The target is calpastatin from Sphingomonadales, possibly a single domain of it.

Target sequence: MARLERFLDAQRRIYPQALAELRAGDKRSHWMWFIFPQIAGLGRSETARFYAIADLAEAREYLAHPVLGPRLEECTGAMLEWAGKRSAPAILGEVDALKFRSSMTLFEAAGGSERFARGIEAFCGNHRDARTLERIGGTPDASALES

Starting minibinder sequence: SFEQAEKFANSDFIKNFMKKQLKIVVKILRKAKSKKEQEKLLNIVRKILKKILRKKFKKFEKKENIEVPEIDEQDKITEILMDFEKKLEKKLSQ

A model of the two together, with the target as the first chain:
Amino acid sequence: MARLERFLDAQRRIYPQALAELRAGDKRSHWMWFIFPQIAGLGRSETARFYAIADLAEAREYLAHPVLGPRLEECTGAMLEWAGKRSAPAILGEVDALKFRSSMTLFEAAGGSERFARGIEAFCGNHRDARTLERIGGTPDASALES
Amino acid sequence: SFEQAEKFANSDFIKNFMKKQLKIVVKILRKAKSKKEQEKLLNIVRKILKKILRKKFKKFEKKENIEVPEIDEQDKITEILMDFEKKLEKKLSQ
């Protein structure tokens, strides 16, 4: 709970704008790190490390959080409205599309709703992020090896 | 590597470039006639500066004979832009 305050602080003023940009299918401002969080160890920058999810336990806490969990579900749902209409790179940019895949892989593994798996299917060719699976202790599936 | 991305960001070349851009962008945004126009101009500025910083980063990589992973490059460029926009907001409030 207290560890997740950094996400609440970051989202306090920007969340409506981030959601609106996702609904418009065109990310314009800087919110990727704290709207679609990733497992620790993927990004090396100070900001990436600050917003990194430490482990699977923290990912589960994030999903269970009464504000952050529903927001992650809502943002993922906003992306899914574009399934078959716009690609993740077109919406987010090439690098942020990879961050999206990493985030969806993490929260699927954390026991999240079917939305995260649907996001991987719709935007990531059904390929989980092997780097994320490795860091949370999972064995990469066959589809991750193709990427 | 991350260390090489930090060397880029901390160079006098990038620091001086960003200082010049701040002065220019403050003048442009102060001439905006509405908040909606100011926001539109800011979005254009974000896109232009991101493209320029990527080009400068690529030149830095060639000059130093290094390769930096794309995620580290983008993260550092994003941090430079976030710092720029924070300074921009402060200047516009003066």
């Amino acid at each position: 709970m207290a560890r997740l305050e950094r996400f609440l602080d970051a989202q306090r003023r920007i969340y409506p704008q981030a959601l609106a940009e996702l609904r418009a299918g065109d990310k314009r401002s800087h919110w990727m790190w704290f709207i679609f969080p990733q497992i620790a160890g993927l990004g090396r920058s100070e900001t990436a490390r600050f917003y990194a999810i430490a482990d699977l336990a923290e990912a589960r806490e994030y999903l269970a959080h009464p504000v952050l969990g529903p927001r992650l579900e809502e943002c993922t749902g906003a992306m899914l409205e574009w399934a078959g209409k716009r690609s993740a790179p077109a919406i987010l940019g090439e690098v942020d599309a990879l961050k999206f895949r990493s985030s969806m892989t993490l929260f699927e593994a954390a026991g999240g709703s079917e939305r995260f798996a649907r996001g991987i299917e719709a935007f990531c060719g059904n390929h989980r992020d092997a780097r994320t699976l490795e860091r949370i202790g999972g064995t990469p599936d066959a589809s991750a090896l193709e990427s | 590597s991350f260390e090489q991305a930090e060397k880029f960001a901390n160079s006098d070349f990038i620091k001086n470039f960003m200082k010049k851009q701040l002065k220019i962008v403050v003048k442009i945004l102060r001439k905006a006639k509405s908040k909606k126009e100011q926001e539109k101009l800011l979005n254009i500025v974000r896109k232009i500066l991101k493209k320029i910083l990527r080009k400068k980063f690529k030149k830095f990589e060639k000059k130093e004979n290094i390769e930096v992973p794309e995620i580290d490059e983008q993260d550092k460029i994003t941090e430079i832009l976030m710092d720029f926009e924070k300074k921009l907001e402060k200047k516009l409030s003066q």

All structures and binding effects described here were predicted by computation, and none was measured.

## Step 1: E79N

On the binder's fourth helix, E79 hydrogen-bonded to target S45 and T47, including the T47 backbone. With E79N, the predicted interaction lost strength against the parent, the best design so far, which here was the starting one. The variant could not be placed reliably on the target. Asparagine is shorter and neutral, so it may have lacked the reach or charge for those bonds.

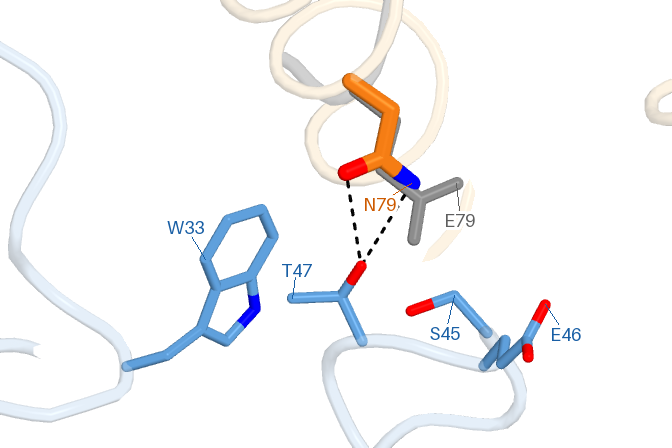
E79N beside target S45 and T47, with the old side chain in gray, the new one in orange and target residues in blue. Only one of the repeated predictions is pictured each time, with dashes for its possible hydrogen bonds; a bond that most other predictions lack is treated as absent in the text.

## Step 2: E79R

E79R replaced the same glutamate, the partner of target S45 and T47, with a long, positive side chain. The binder's predicted hold loosened sharply, and again no dependable binding arrangement emerged. Arginine donates hydrogen bonds where glutamate accepts them, which probably suited this site poorly.

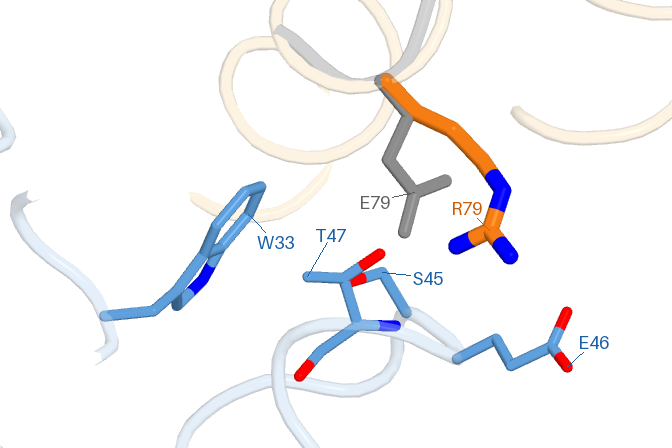
E79R laid onto the parent's pose, near target S45, E46 and T47.

## Step 3: I71T

I71T put a smaller, polar residue on the fourth helix, where isoleucine rested against target V95. Predicted affinity held steady, and the parent was retained. Threonine still touched V95, suggesting that isoleucine offered little that another branched side chain could not.

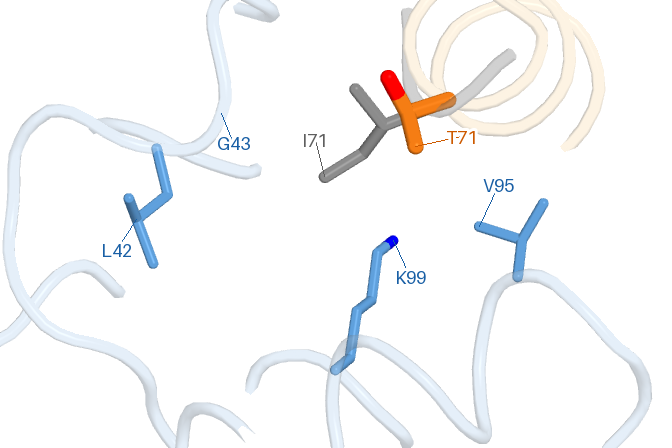
I71T with target L42, G43, V95 and K99.

## Step 4: Q74R

Binder Q74 lay against target V95 and hydrogen-bonded to D96. Variant Q74R behaved as a weaker binder in the model. Arginine kept the V95 contact but lost the bond to D96. Although its charge complements aspartate, its length may have put the donor groups out of position.

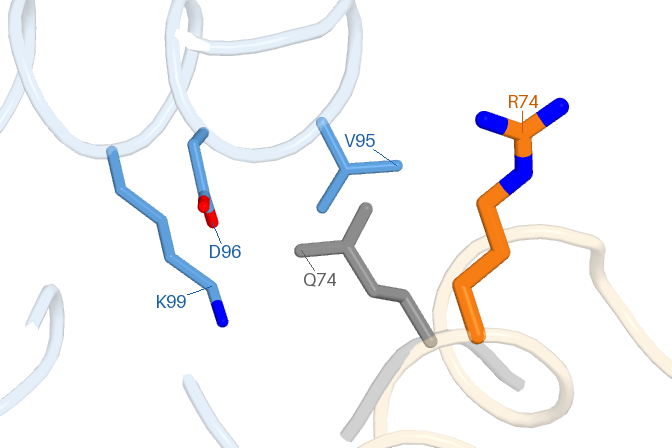
Q74R with target V95, D96 and K99.

## Step 5: A5P

A5P changed an alanine in the binder's first helix that had no lasting contact with the target. Predicted affinity improved, and this variant became the parent. Proline made no steady contact either, and the only new feature was binder E6 lying near target E46, a pairing of like charges. Proline may have reshaped the start of the helix, but the contacts did not explain the gain.

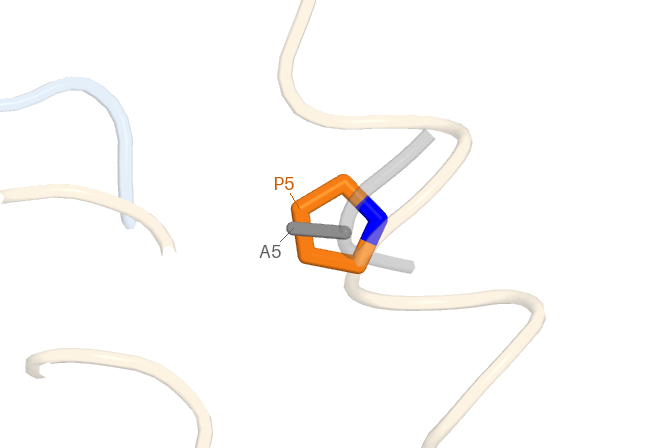
A5P, with no target residue close enough to be drawn.

## Step 6: E79T

In the new parent, E79 packed against target T47 and bonded to both its side chain and backbone. The model estimated that E79T greatly diminished binding. Threonine still bonded to T47 but missed its backbone, while binder F2 and D75 both lost touch with target S45. The short side chain apparently could not support the surrounding network.

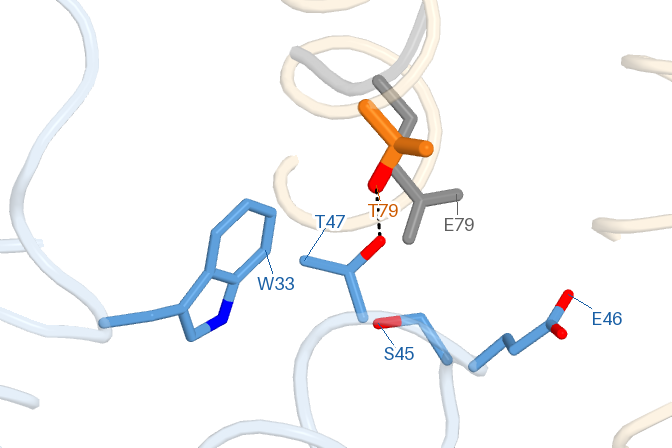
E79T with target W33, S45, E46 and T47.

## Step 7: R46Y

R46, on the binder's third helix, leaned on target S29. With R46Y, the predicted interaction was far weaker than the parent's. Tyrosine found no stable partner, and binder E85 lost its hydrogen bond to target H30. A rigid ring may have followed this target loop less well than flexible arginine.

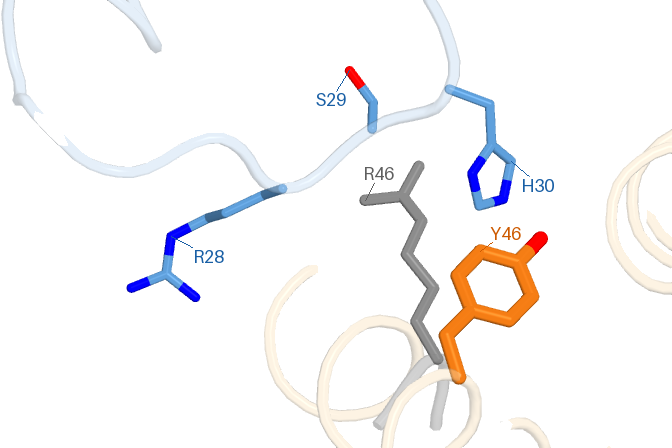
Binder swap R46Y with target R28, S29 and H30.

## Step 8: Q74H

Q74H offered a ring in place of the glutamine that touched target V95 and bonded to D96. The predicted hold tightened, and the swap joined A5P in the parent. Histidine preserved both contacts, and binder R46 gained one with target R28. Unlike arginine, the compact ring kept the D96 bond, and it may have presented its donor more rigidly than glutamine.

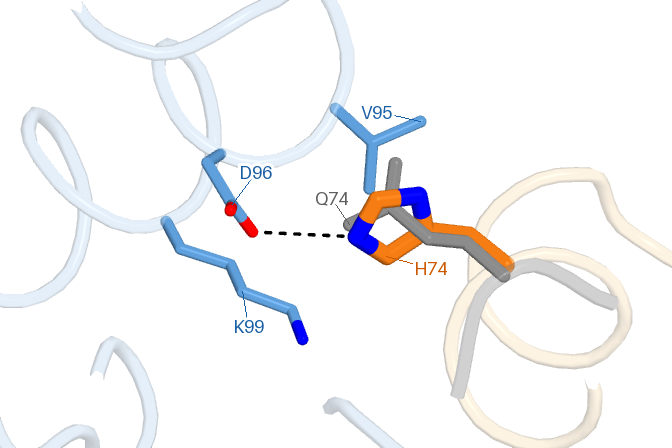
Q74H with target V95, D96 and K99.

## Step 9: E79D

E79D kept the charge but shortened the side chain that bonded to target T47 and its backbone. Predicted affinity fell. Aspartate still bonded to T47 but no longer reached the backbone, and binder D75 lost its contacts with target S45. Negative charge alone was apparently insufficient without glutamate's length.

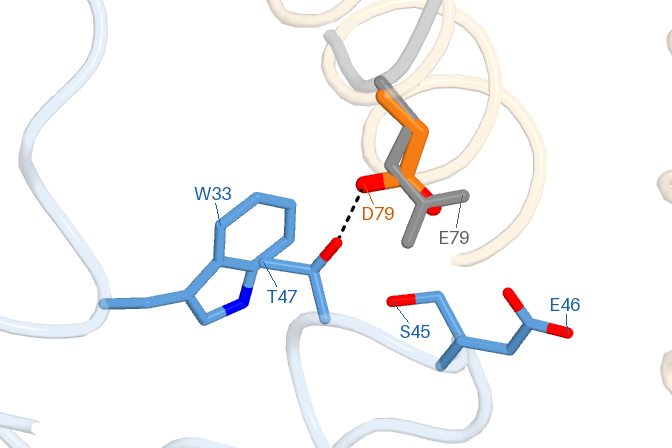
E79D with target W33, S45, E46 and T47.

## Step 10: E89K

Late in the binder's fourth helix, E89 formed a salt bridge with target R13. Variant E89K was predicted to bind about as well as the parent and was not adopted. The bridge disappeared and lysine made no steady contact. Salt bridges at an interface's edge often contribute little because water competes for both charges, as may have happened here.

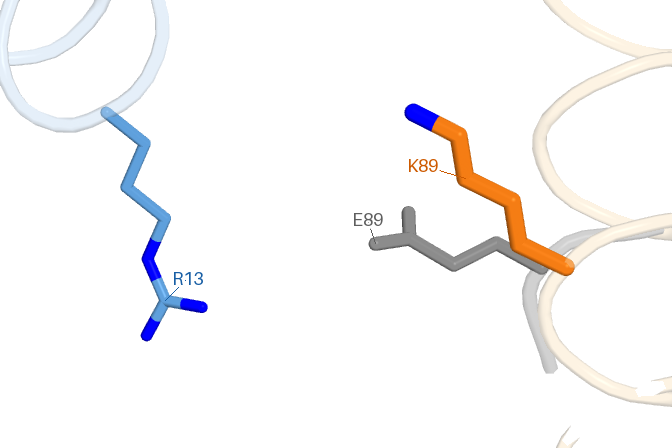
E89K with target R13.

## Step 11: E85K

E85K made the same charge reversal one turn earlier, where the binder's glutamate hydrogen-bonded to target H30. Predicted affinity was severely compromised. Lysine had no lasting partner, and the binder shifted, separating its F2 from target S45 and its N43 and R46 from target R28. The H30 bond, which lysine could not replace as an acceptor, probably helped to position the whole binder.

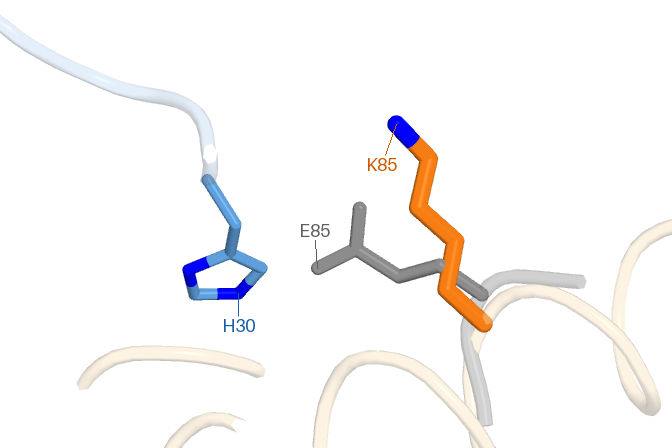
E85K with target H30.

## Step 12: I71E

In this parent, binder I71 rested against target K99. The model estimated that I71E left binding essentially unchanged, so the parent stayed. Glutamate touched target V95 and formed salt bridges with K99 and R131, while binder E79 gained contact with target W33. However, binder R46 let go of target R28, and binder D75 of target S45. The gains and losses may have cancelled.

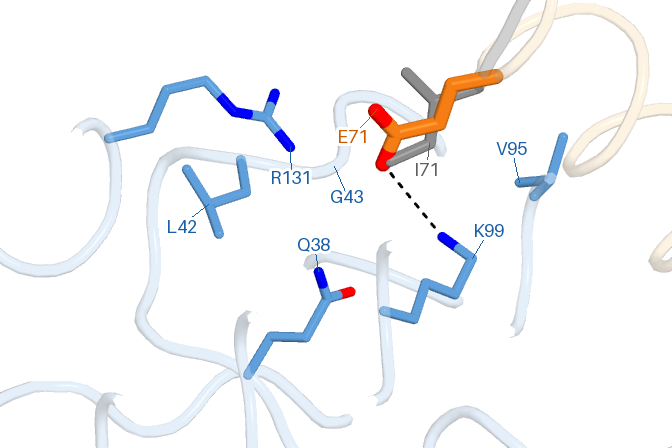
I71E with target V95, K99 and R131.

## Step 13: T78S

T78S removed a methyl group from a binder residue nestled against target H30 and W33. The predicted interaction lost much of its strength. Serine touched only W33. Binder E79 picked up contacts with target W33 and the E46 backbone, but binder R46, I71 and D75 lost links to target R28, K99 and S45, respectively. The methyl probably helped seat the helix against both rings.

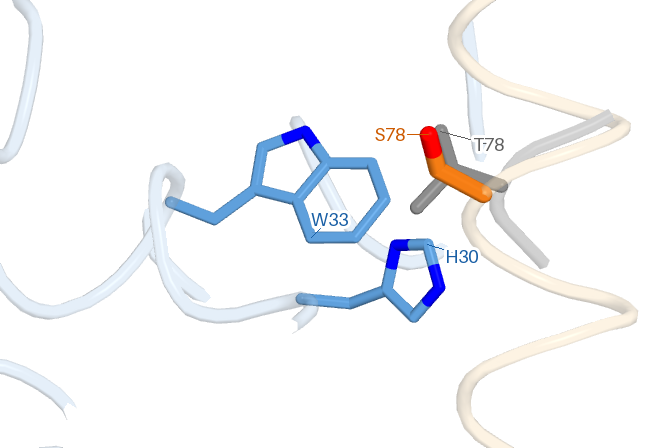
T78S with target H30 and W33.

## Step 14: D75I

Binder D75 touched target W33, hydrogen-bonded to S45 and formed a salt bridge with K99. With D75I in place, the predicted hold loosened drastically, and the model could not settle on a trustworthy complex. Isoleucine can make neither polar interaction, which likely left K99 without its countercharge.

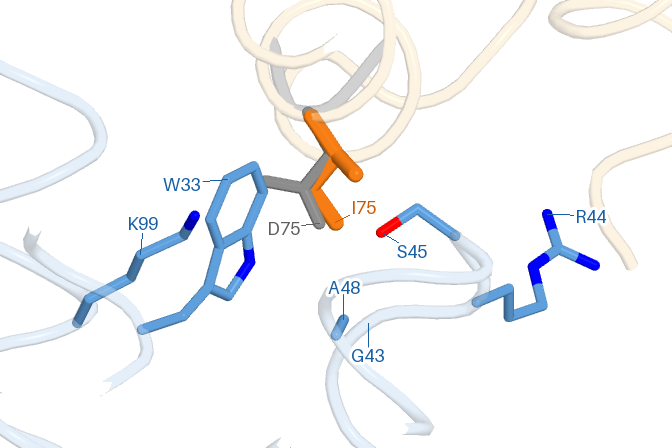
D75I laid onto the parent's pose, near target W33, S45 and K99.

## Step 15: L81T

L81T shortened a leucine on the binder's fourth helix that lay against target H30. Predicted affinity dropped, even though threonine still touched H30. The smaller, more polar side chain probably covered the ring less well, and it is also less favorable in a helix.

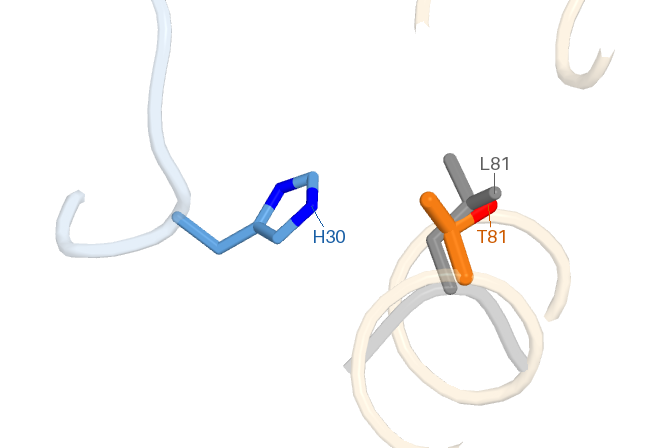
L81T with target H30.

## Step 16: I71W

I71W placed a large aromatic residue where the binder's isoleucine touched target K99. The variant behaved as an improved binder in the model and became the parent, keeping A5P and Q74H. Tryptophan spread across target L42, G43, L98 and K99, although binder D75 lost its contacts with target S45. The broad ring probably buried nonpolar surface that isoleucine, threonine and glutamate had left uncovered.

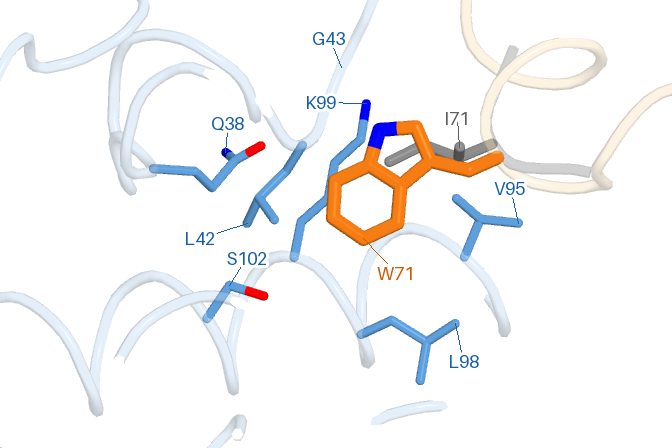
I71W with target L42, G43, L98 and K99.

## Step 17: E79V

E79V put a nonpolar residue in place of the glutamate, which in this parent bonded to target S45, T47 and the T47 backbone. Predicted affinity was compromised. Valine touched only target W33, and a new bond from binder R46 to the target R28 backbone apparently did not compensate. Like the other replacements, valine lacked glutamate's combination of reach and negative charge, though the contacts did not explain why threonine had cost more.

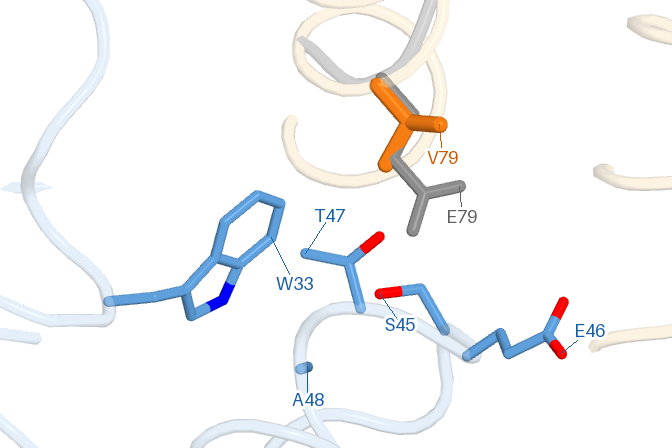
E79V with target W33, S45 and T47.

## Step 18: M82Y

Binder M82 packed against target H30 and W33. The model estimated that M82Y diminished binding. Tyrosine kept those contacts and added target F34, while binder D75 gained hydrogen bonds to target W33 and S45. However, binder D72 lost its salt bridge with target R44, and binder E79 its bond to target S45. The bulky ring may have nudged the helix enough to outweigh the added contacts.

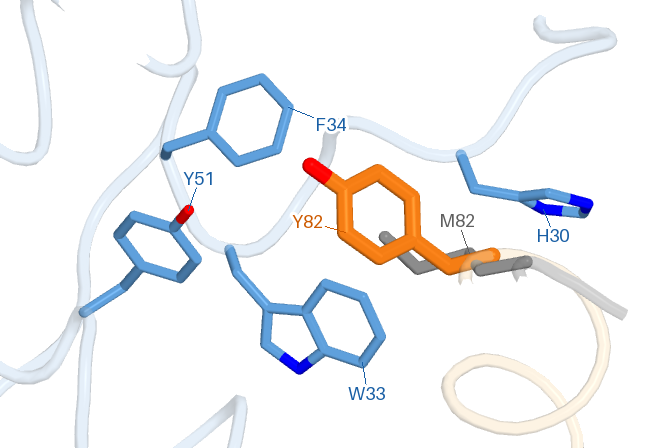
M82Y with target H30, W33, F34 and Y51.

## What the predictions favor

The best design was A5P+Q74H+I71W, predicted to bind far better than the starting design, with a confidently modelled interface.

Final sequence: SFEQPEKFANSDFIKNFMKKQLKIVVKILRKAKSKKEQEKLLNIVRKILKKILRKKFKKFEKKENIEVPEWDEHDKITEILMDFEKKLEKKLSQ

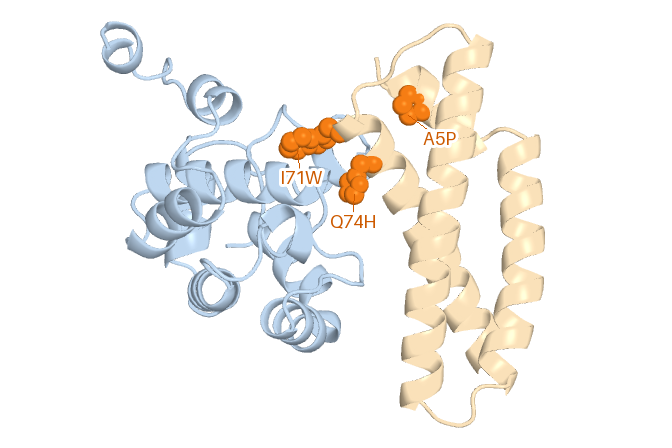
The final complex, with the target in pale blue, the binder in pale orange and the changed side chains as orange spheres.

The predictions favor an interface carried by the binder's fourth helix, with acidic anchors: D75 against target K99, E79 reaching target S45 and T47, and E85 bonding to target H30. Around target H30 and W33, they favor the close packing of binder T78, L81 and M82. Binder position 71 did best with a large aromatic over target L42, G43, L98 and K99, and position 74 with a compact hydrogen-bonding ring beside target V95 and D96. Outside that helix, the predictions favor flexible binder R46 along target R28 and S29, and proline at binder position 5 for reasons that remain unclear.

They argue against shortening, neutralizing or reversing the acidic anchors, trimming binder T78 or L81, and placing tyrosine at binder position 46 or 82 or arginine at 74. Extra contacts alone did not ensure better predicted binding, and neither adding salt bridges at binder position 71 nor removing the one at 89 made a clear difference.